An arginine projects from one helix of the Hpt domain-containing protein of Litoreibacter, the target of this design series. Its charged tip stands beside a largely nonpolar surface of isoleucine, phenylalanine, leucine and valine, interrupted by glycines. The binder is a helical miniprotein of 80 residues. All structures and binding effects described here are predicted by computation, and none is an experimental measurement.

Target sequence: MQQSVVESGLSHIRLRFLALLDERLDKLELEIDGIALPQRRARALASIQAEAHKIAGTAAVIGFSELGQIAALVDHSIASFCAENCNENSIKKIQGQVDELIEAGVKVVQAHSAG

Starting binder sequence: MEVYEEFIEIILEYIKKLASLSDSEEVRRRKRFYEDLLERLKEEARSDEEALEIMEEWAEIMPDDELFQILFEDYREKIQ

Modelled complex:
Amino acid sequence: MQQSVVESGLSHIRLRFLALLDERLDKLELEIDGIALPQRRARALASIQAEAHKIAGTAAVIGFSELGQIAALVDHSIASFCAENCNENSIKKIQGQVDELIEAGVKVVQAHSAG
Amino acid sequence: MEVYEEFIEIILEYIKKLASLSDSEEVRRRKRFYEDLLERLKEEARSDEEALEIMEEWAEIMPDDELFQILFEDYREKIQ
């Protein structure tokens, strides 16, 4: 009874998160190519980091722990990149991690549409 | 049962999840925020109208917290 009420309420909360996540994935898709462009890189990384930070802060609490971990890794990797170096290998690594975040987010959204 | 009473149970779950995360100033601040909200709702709310007023006050404390904004938006829709 108590567990059923909590799970029903969390289901509605998750639906709202998924709508926000869908918007954040669109933003990530728009920004990822900017990482490769030196004149746009700083803005692209800041925008991606902000989105990843929001996902990380919310996802784990409402039951999307894997997504939250992937988002936290993106957030941390960008913070480290901005602090220390800007070589080509680091850029490729971050692009791959952002791709992984997008894939994880799409899977979460798809699982909701199946349910 | 009033709608806010169901939301008390959700807030309890949030607190439990936050307590299980790696310790940090941000996590401690967020956990305290929900603990104080829970106490306020249990002690002072007698209706969804009063609970709404309390939640509006909490929205001003951490206006950028997505977790709370989602909770509050869901609550507002359910009490319409």

In the starting complex, the binder's first helix lies against the target's Val5, Val6, Gly9 and Val61. Its fourth helix places Ile70 among the target's Ile13, Arg16, Phe17 and Leu20, while Glu73, Asp74 and Glu77 form salt bridges with the target's Arg16. Every mutation is made in the binder, and each mutant is compared with the template, the best design up to that point.

## Mutant 1: E6D

E6D shortens a first-helix glutamate that rests against the target's Val5. Predicted affinity holds about level. The aspartate keeps the same contact and charge, which suggests that the extra methylene contributes little here.

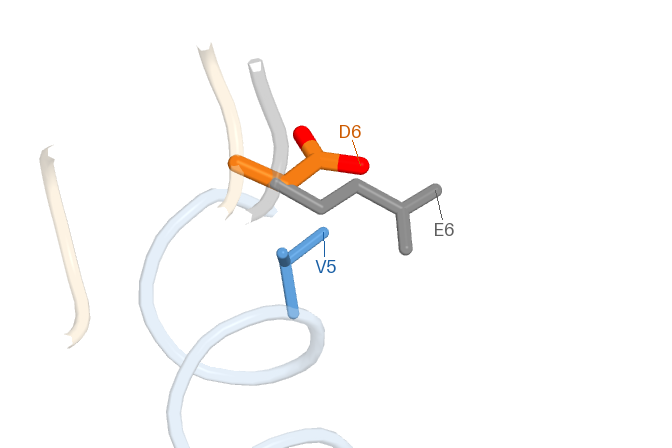
E6D beside the target's Val5, with the old side chain in gray, the new one in orange and target residues in blue. Dashes in these pictures mark polar contacts in a single prediction; a bond that most other predictions lack is treated as absent in the text.

## Mutant 2: I10H

I10H replaces the first-helix isoleucine that covers the target's Gly9. Carrying it, the binder is predicted to interact far more weakly than the template, and no reliable complex emerges. Glycine leaves a hollow that an aliphatic side chain can fill, and a flat, polar imidazole probably fits it poorly.

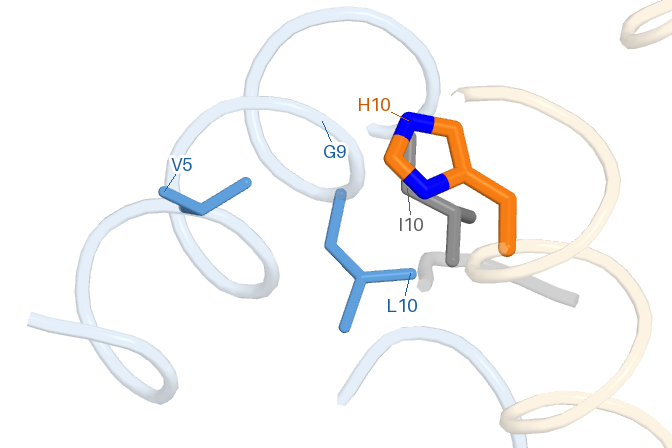
I10H with the target's Val5, Gly9 and Leu10.

## Mutant 3: R30Y

In the second helix, R30Y removes an arginine that lies against the target's Gly57 and hydrogen-bonds to its backbone. The computed consequence for complex formation is a large loss. The binder cannot be placed with confidence, perhaps because a rigid ring is hard to accommodate so near the target's backbone.

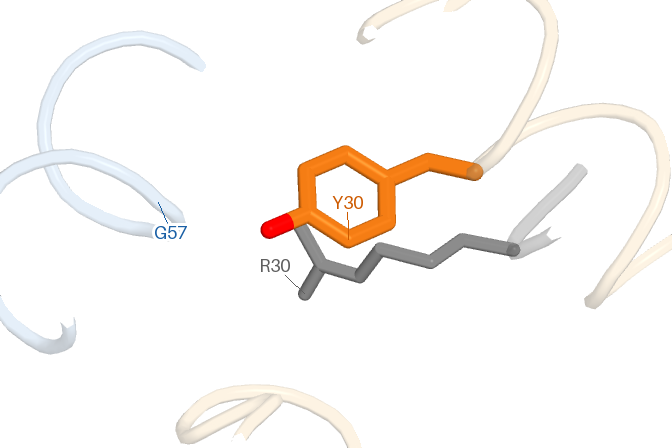
R30Y and the target's Gly57.

## Mutant 4: L18V

L18V trims a first-helix leucine in contact with the target's Val61. The predicted effect on binding is a severe loss. The contacts do not explain it: valine still reaches Val61, and the binder's Leu67 additionally meets the target's Thr58. Being shorter and less favorable in helices, valine may support the binder's fold less well.

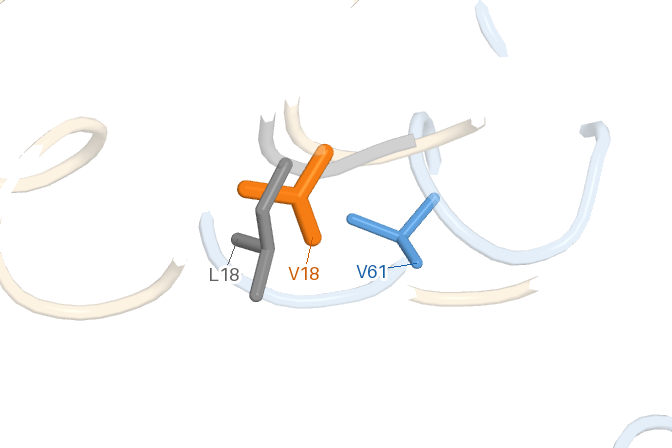
L18V next to the target's Val61.

## Mutant 5: R30T

R30T puts a small residue in place of the arginine bonded to the backbone of the target's Gly57. Its modelled binding is judged about equivalent to the template's. Threonine makes no lasting target contact, while the binder's Leu67 picks up the target's Thr58. The hydrogen bond thus appears dispensable, and the tyrosine's cost more likely reflects its bulk.

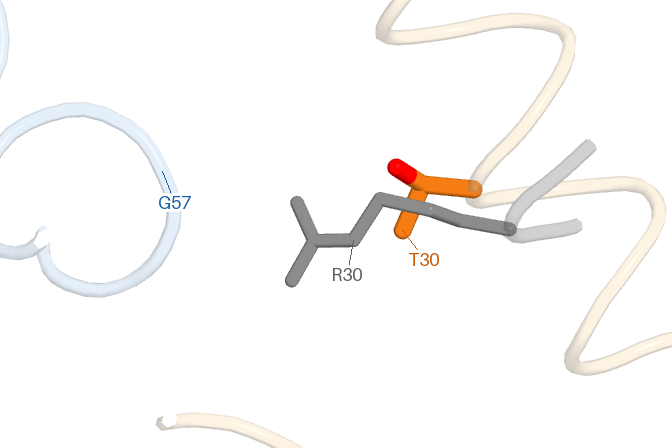
R30T and the target's Gly57.

## Mutant 6: E9L

E9L changes a first-helix glutamate that only grazes the target's Val6. As a result, predicted affinity increases. The leucine settles against the target's Gln2 and Val5, plausibly extending the nonpolar contact where a carboxylate had little to offer. This mutant becomes the template.

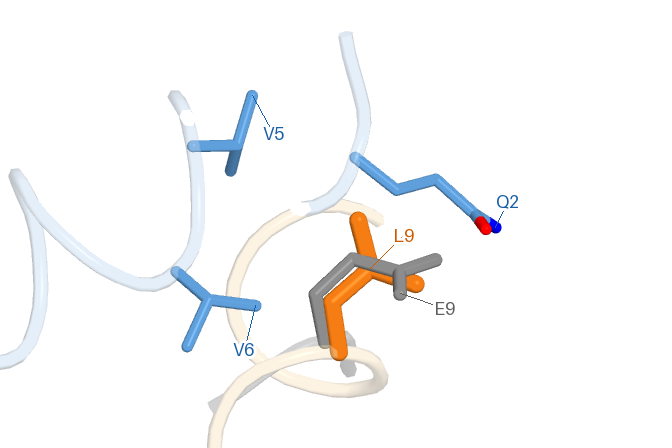
E9L with the target's Gln2, Val5 and Val6.

## Mutant 7: E13W

E13W enlarges a first-helix residue lying against the target's Val6. The modelled interaction roughly matches that of the template, which stays unchanged. Tryptophan keeps Val6, reaches the target's Leu10 and hydrogen-bonds to the backbone of its Val61, but the binder's Glu73 no longer rests on the target's Arg16. These changes may offset each other, so added contacts need not mean an improvement.

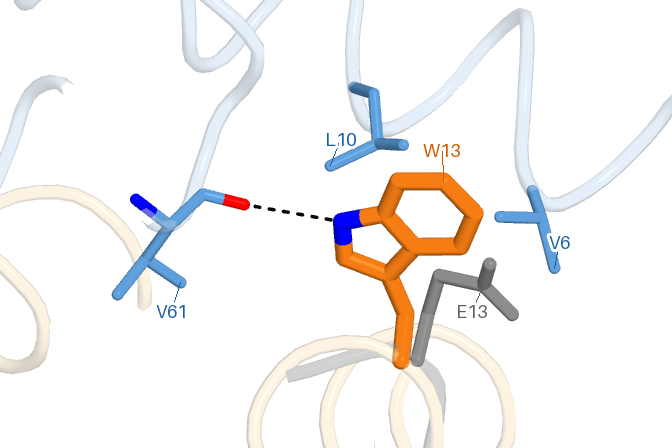
E13W among the target's Val6, Leu10 and Val61.

## Mutant 8: L71Y

L71Y alters a fourth-helix leucine that just brushes the target's Ile13. The predicted consequence is a steep loss of binding. Tyrosine finds no steady partner on the target, although the binder's Leu67 gains the target's Thr58. So small a change in contacts explains little, and the larger, more polar ring may instead disturb packing between the binder's helices.

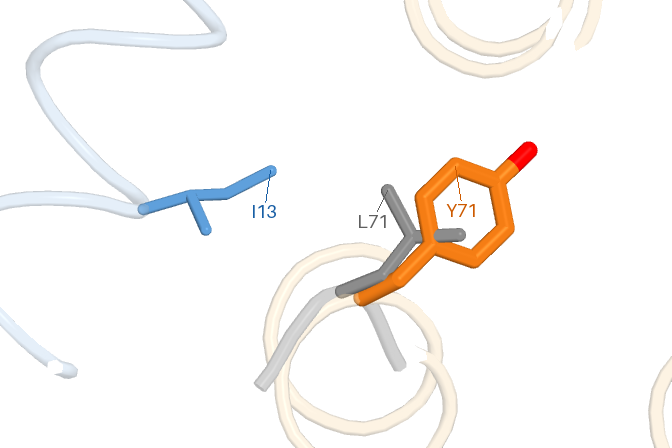
L71Y near the target's Ile13.

## Mutant 9: Y14W/K17V/L67W/E73D

The binder's Tyr14, Lys17 and Leu67 all touch the target's Val61, and Glu73 lies along the target's Arg16. For Y14W/K17V/L67W/E73D, the computed verdict is a heavy loss, with no dependable binding arrangement. Two tryptophans around one valine could overcrowd the interface, but no mutation can be singled out.

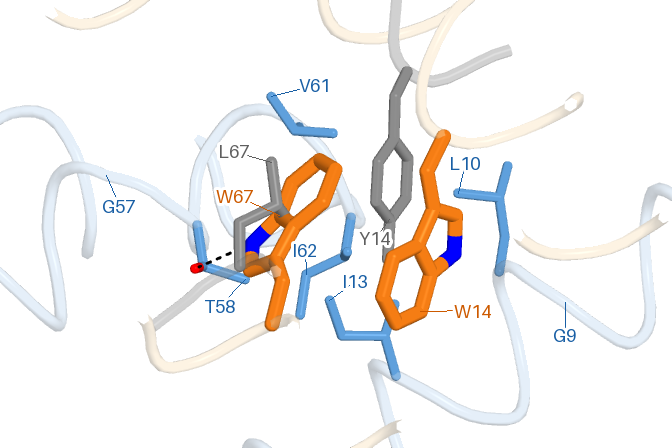
L67W and Y14W with target residues including Ile13, Thr58, Val61 and Ile62.

## Mutant 10: Y14K/K17R/L18K/E77Q

Y14K/K17R/L18K/E77Q changes the first-helix residues around the target's Val61, together with a glutamate paired with the target's Arg16. Predicted binding is judged far worse than the template's, and the position of the binder is uncertain. Clustering positive charges against a nonpolar patch is a likely cause, although removal of the salt bridge could also contribute.

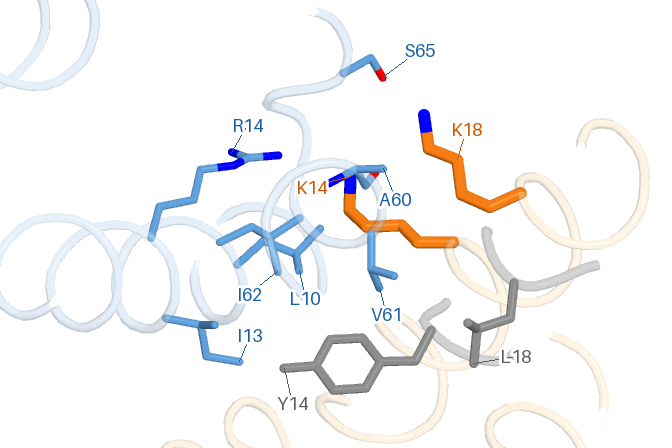
Y14K and L18K, laid onto the template's pose, near target residues including Leu10, Ala60, Val61 and Ile62.

## Mutant 11: S24T

S24T adds a methyl group to a loop serine that has no persistent target contact. Computed affinity stays about the same. Threonine also remains clear of the target, so the interface presumably does not sense this conservative change.

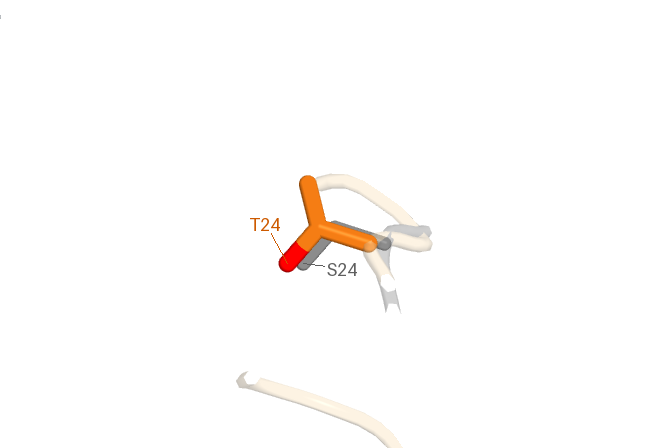
S24T, with no target residue close enough to be drawn.

## Mutant 12: E6V/L18V/E26Q/D64Y

In the template, Glu6 and Leu18 touch the target's Val5 and Val61, respectively. Glu26 hydrogen-bonds to the target's His53, and the loop residue Asp64 makes a backbone hydrogen bond with the target's Lys54. Carrying E6V/L18V/E26Q/D64Y, the binder has a much weaker predicted interaction and no well-defined placement. L18V was very costly alone and may suffice to explain this, leaving the other mutations unresolved.

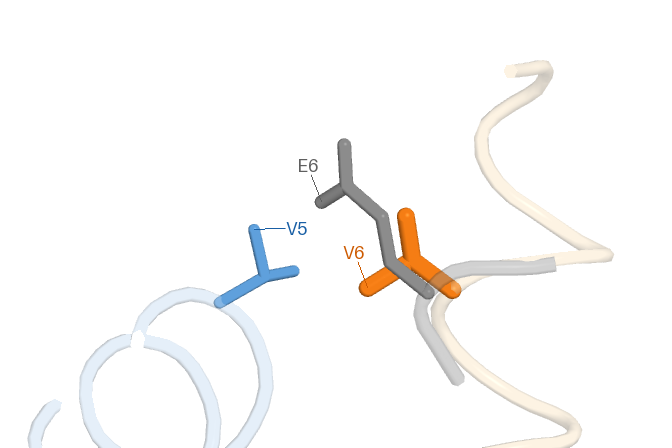
E6V and the target's Val5.

## Mutant 13: D74N

D74N neutralizes a fourth-helix aspartate that lies against the target's Arg16 and forms a salt bridge with it. The modelled effect on complex formation is negligible. Asparagine only skims the target's His12, Ile13 and Arg16. The aspartate's ion pair seems to add little, possibly because the binder's Glu77 also offers the arginine a countercharge.

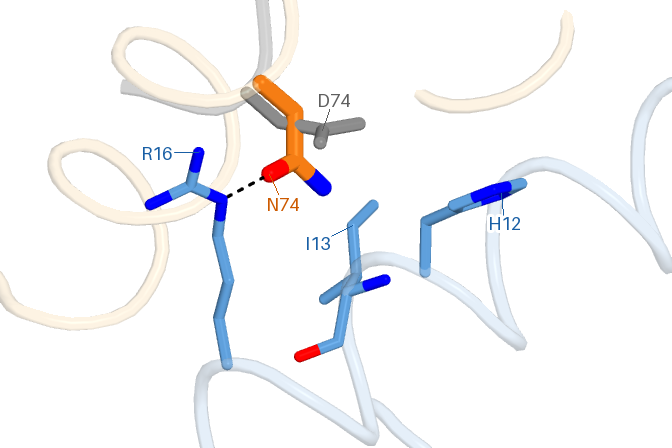
D74N with the target's His12, Ile13 and Arg16.

## Mutant 14: D74E

D74E lengthens the same aspartate, the partner of the target's Arg16, while keeping its charge. The prediction is a gain in binding. Glutamate retains the salt bridge, hydrogen-bonds to the target's His12 and lies against its His12, Ile13 and Arg16. Since the shorter aspartate and asparagine perform alike, the benefit probably comes from reach. D74E joins E9L in the template.

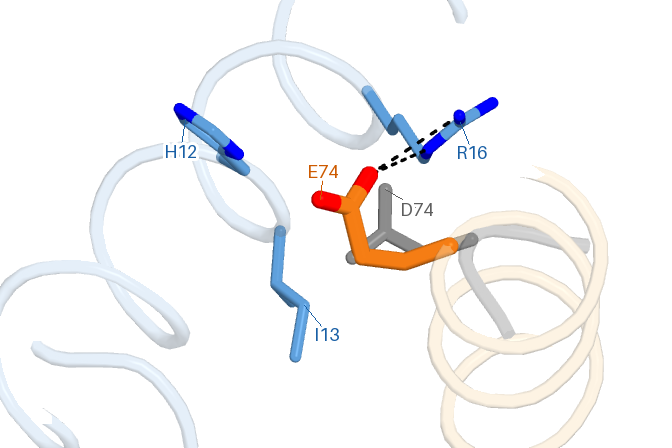
D74E with the target's His12, Ile13 and Arg16.

## Mutant 15: E66F

E66F replaces a fourth-helix glutamate that touches the target's Leu20, forms a salt bridge with its Arg24 and hydrogen-bonds to its Thr58. Computed binding is judged worse than the template's. Phenylalanine spreads over the target's Phe17, Leu20, Arg24, Lys54 and Thr58, and the binder's Leu67 gains packing and a backbone hydrogen bond with Thr58. However, the glutamate's polar bonds disappear, as does the backbone bond from the binder's Asp64 to the target's Lys54. Between basic residues, a carboxylate appears to be worth more than broader nonpolar contact.

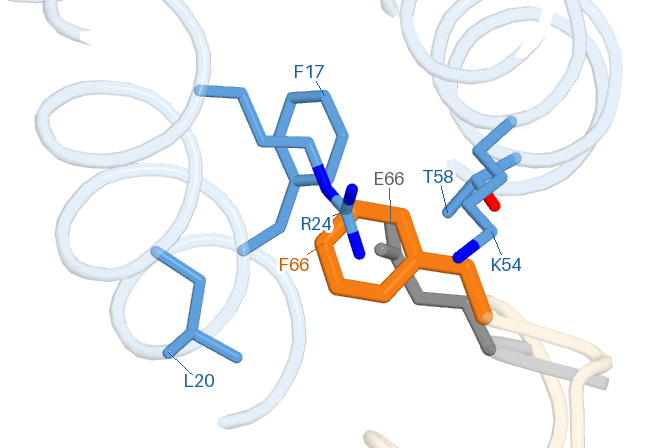
E66F among the target's Phe17, Leu20, Arg24, Lys54 and Thr58.

## Mutant 16: E73A

E73A truncates a fourth-helix glutamate that rests on the target's Arg16 and pairs with its charge. Predicted affinity is essentially maintained. Alanine still touches the arginine and makes a backbone hydrogen bond with it. With the binder's Glu74 and Glu77 nearby, this carboxylate is probably redundant, though the template keeps it.

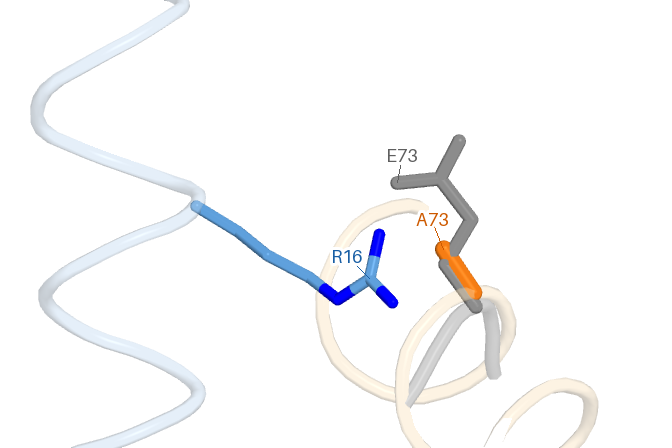
E73A beside the target's Arg16.

## Mutant 17: L9F/L18M/L67I/L71F

L9F/L18M/L67I/L71F exchanges four leucines for other nonpolar residues. In the current template, Leu9 meets the target's Gln2 and Val6, Leu18 and Leu67 meet its Val61, and Leu71 lightly touches its Ile13. The mutant's expected interaction is far weaker, and the model settles on no credible complex. Hydrophobicity alone seems insufficient without the appropriate shape. The result echoes L18V and L71Y, but the individual effects cannot be separated.

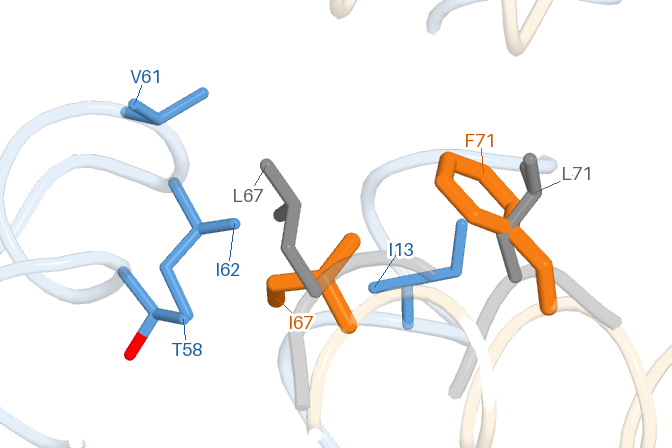
L67I and L71F with the target's Ile13, Thr58, Val61 and Ile62.

## Mutant 18: Y14F/K17Q/S20K/E50D

Y14F/K17Q/S20K/E50D alters Tyr14 and Lys17, both against the target's Val61, along with Ser20 in the first helix and Glu50 in the third, neither of which steadily contacts the target. The predicted consequence for complex formation is a gain. Phenylalanine touches the target's Ile62 as well as Val61, glutamine keeps Val61, and the binder's Leu67 adds the target's Thr58. Lys20 and Asp50 remain outside the interface. Removing a hydroxyl and a charge beside a nonpolar patch may help, although no mutation is tested alone. All four are carried forward.

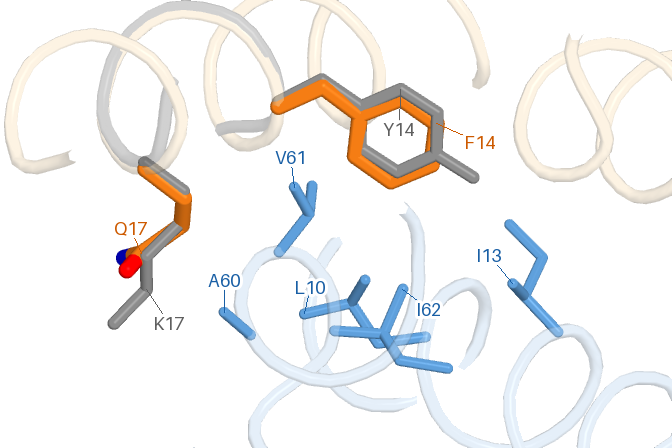
Y14F and K17Q with the target's Leu10, Ile13, Ala60, Val61 and Ile62.

## What the predictions favor

Mutant 18 is the best design overall, combining E9L, D74E and Y14F/K17Q/S20K/E50D. Its interface is modelled with confidence, and its predicted binding is far better than that of the starting design.

Final binder sequence: MEVYEEFILIILEFIKQLAKLSDSEEVRRRKRFYEDLLERLKEEARSDEDALEIMEEWAEIMPDDELFQILFEEYREKIQ

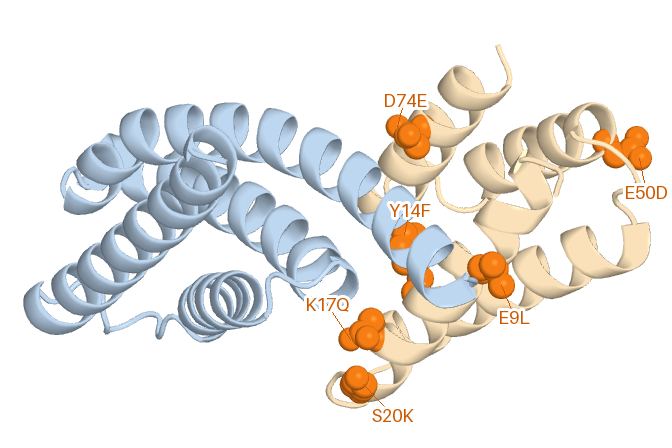
The final complex, with the target in pale blue, the binder in pale orange and side chains that differ from the start as orange spheres.

The predictions favor a closely fitted nonpolar center. On the binder, this means leucine at position 9 against the target's Gln2 and Val5, isoleucine at 10 over its Gly9 and Ile13, and Phe14, Leu18 and Leu67 around its Val61, with neutral Gln17 alongside. Support for positions 14, 17 and 67 comes only from combined mutations. The binder's Ile70 sits centrally throughout but is never varied.

Around this center, the models prefer acidic side chains long enough to reach the target's basic residues: Glu74 for the target's His12 and Arg16, and Glu66 for its Arg24. The binder's Glu77 also pairs with Arg16, whereas the charge at position 73 appears optional. Positions 6, 13 and 24 tolerate the substitutions tried, and position 30 accepts a small residue.

The changes to avoid, according to the predictions, are histidine at binder position 10, valine at 18, tyrosine at 30 or 71 and phenylalanine at 66, and probably also any accumulation of bulky rings or positive charges around the target's Val61.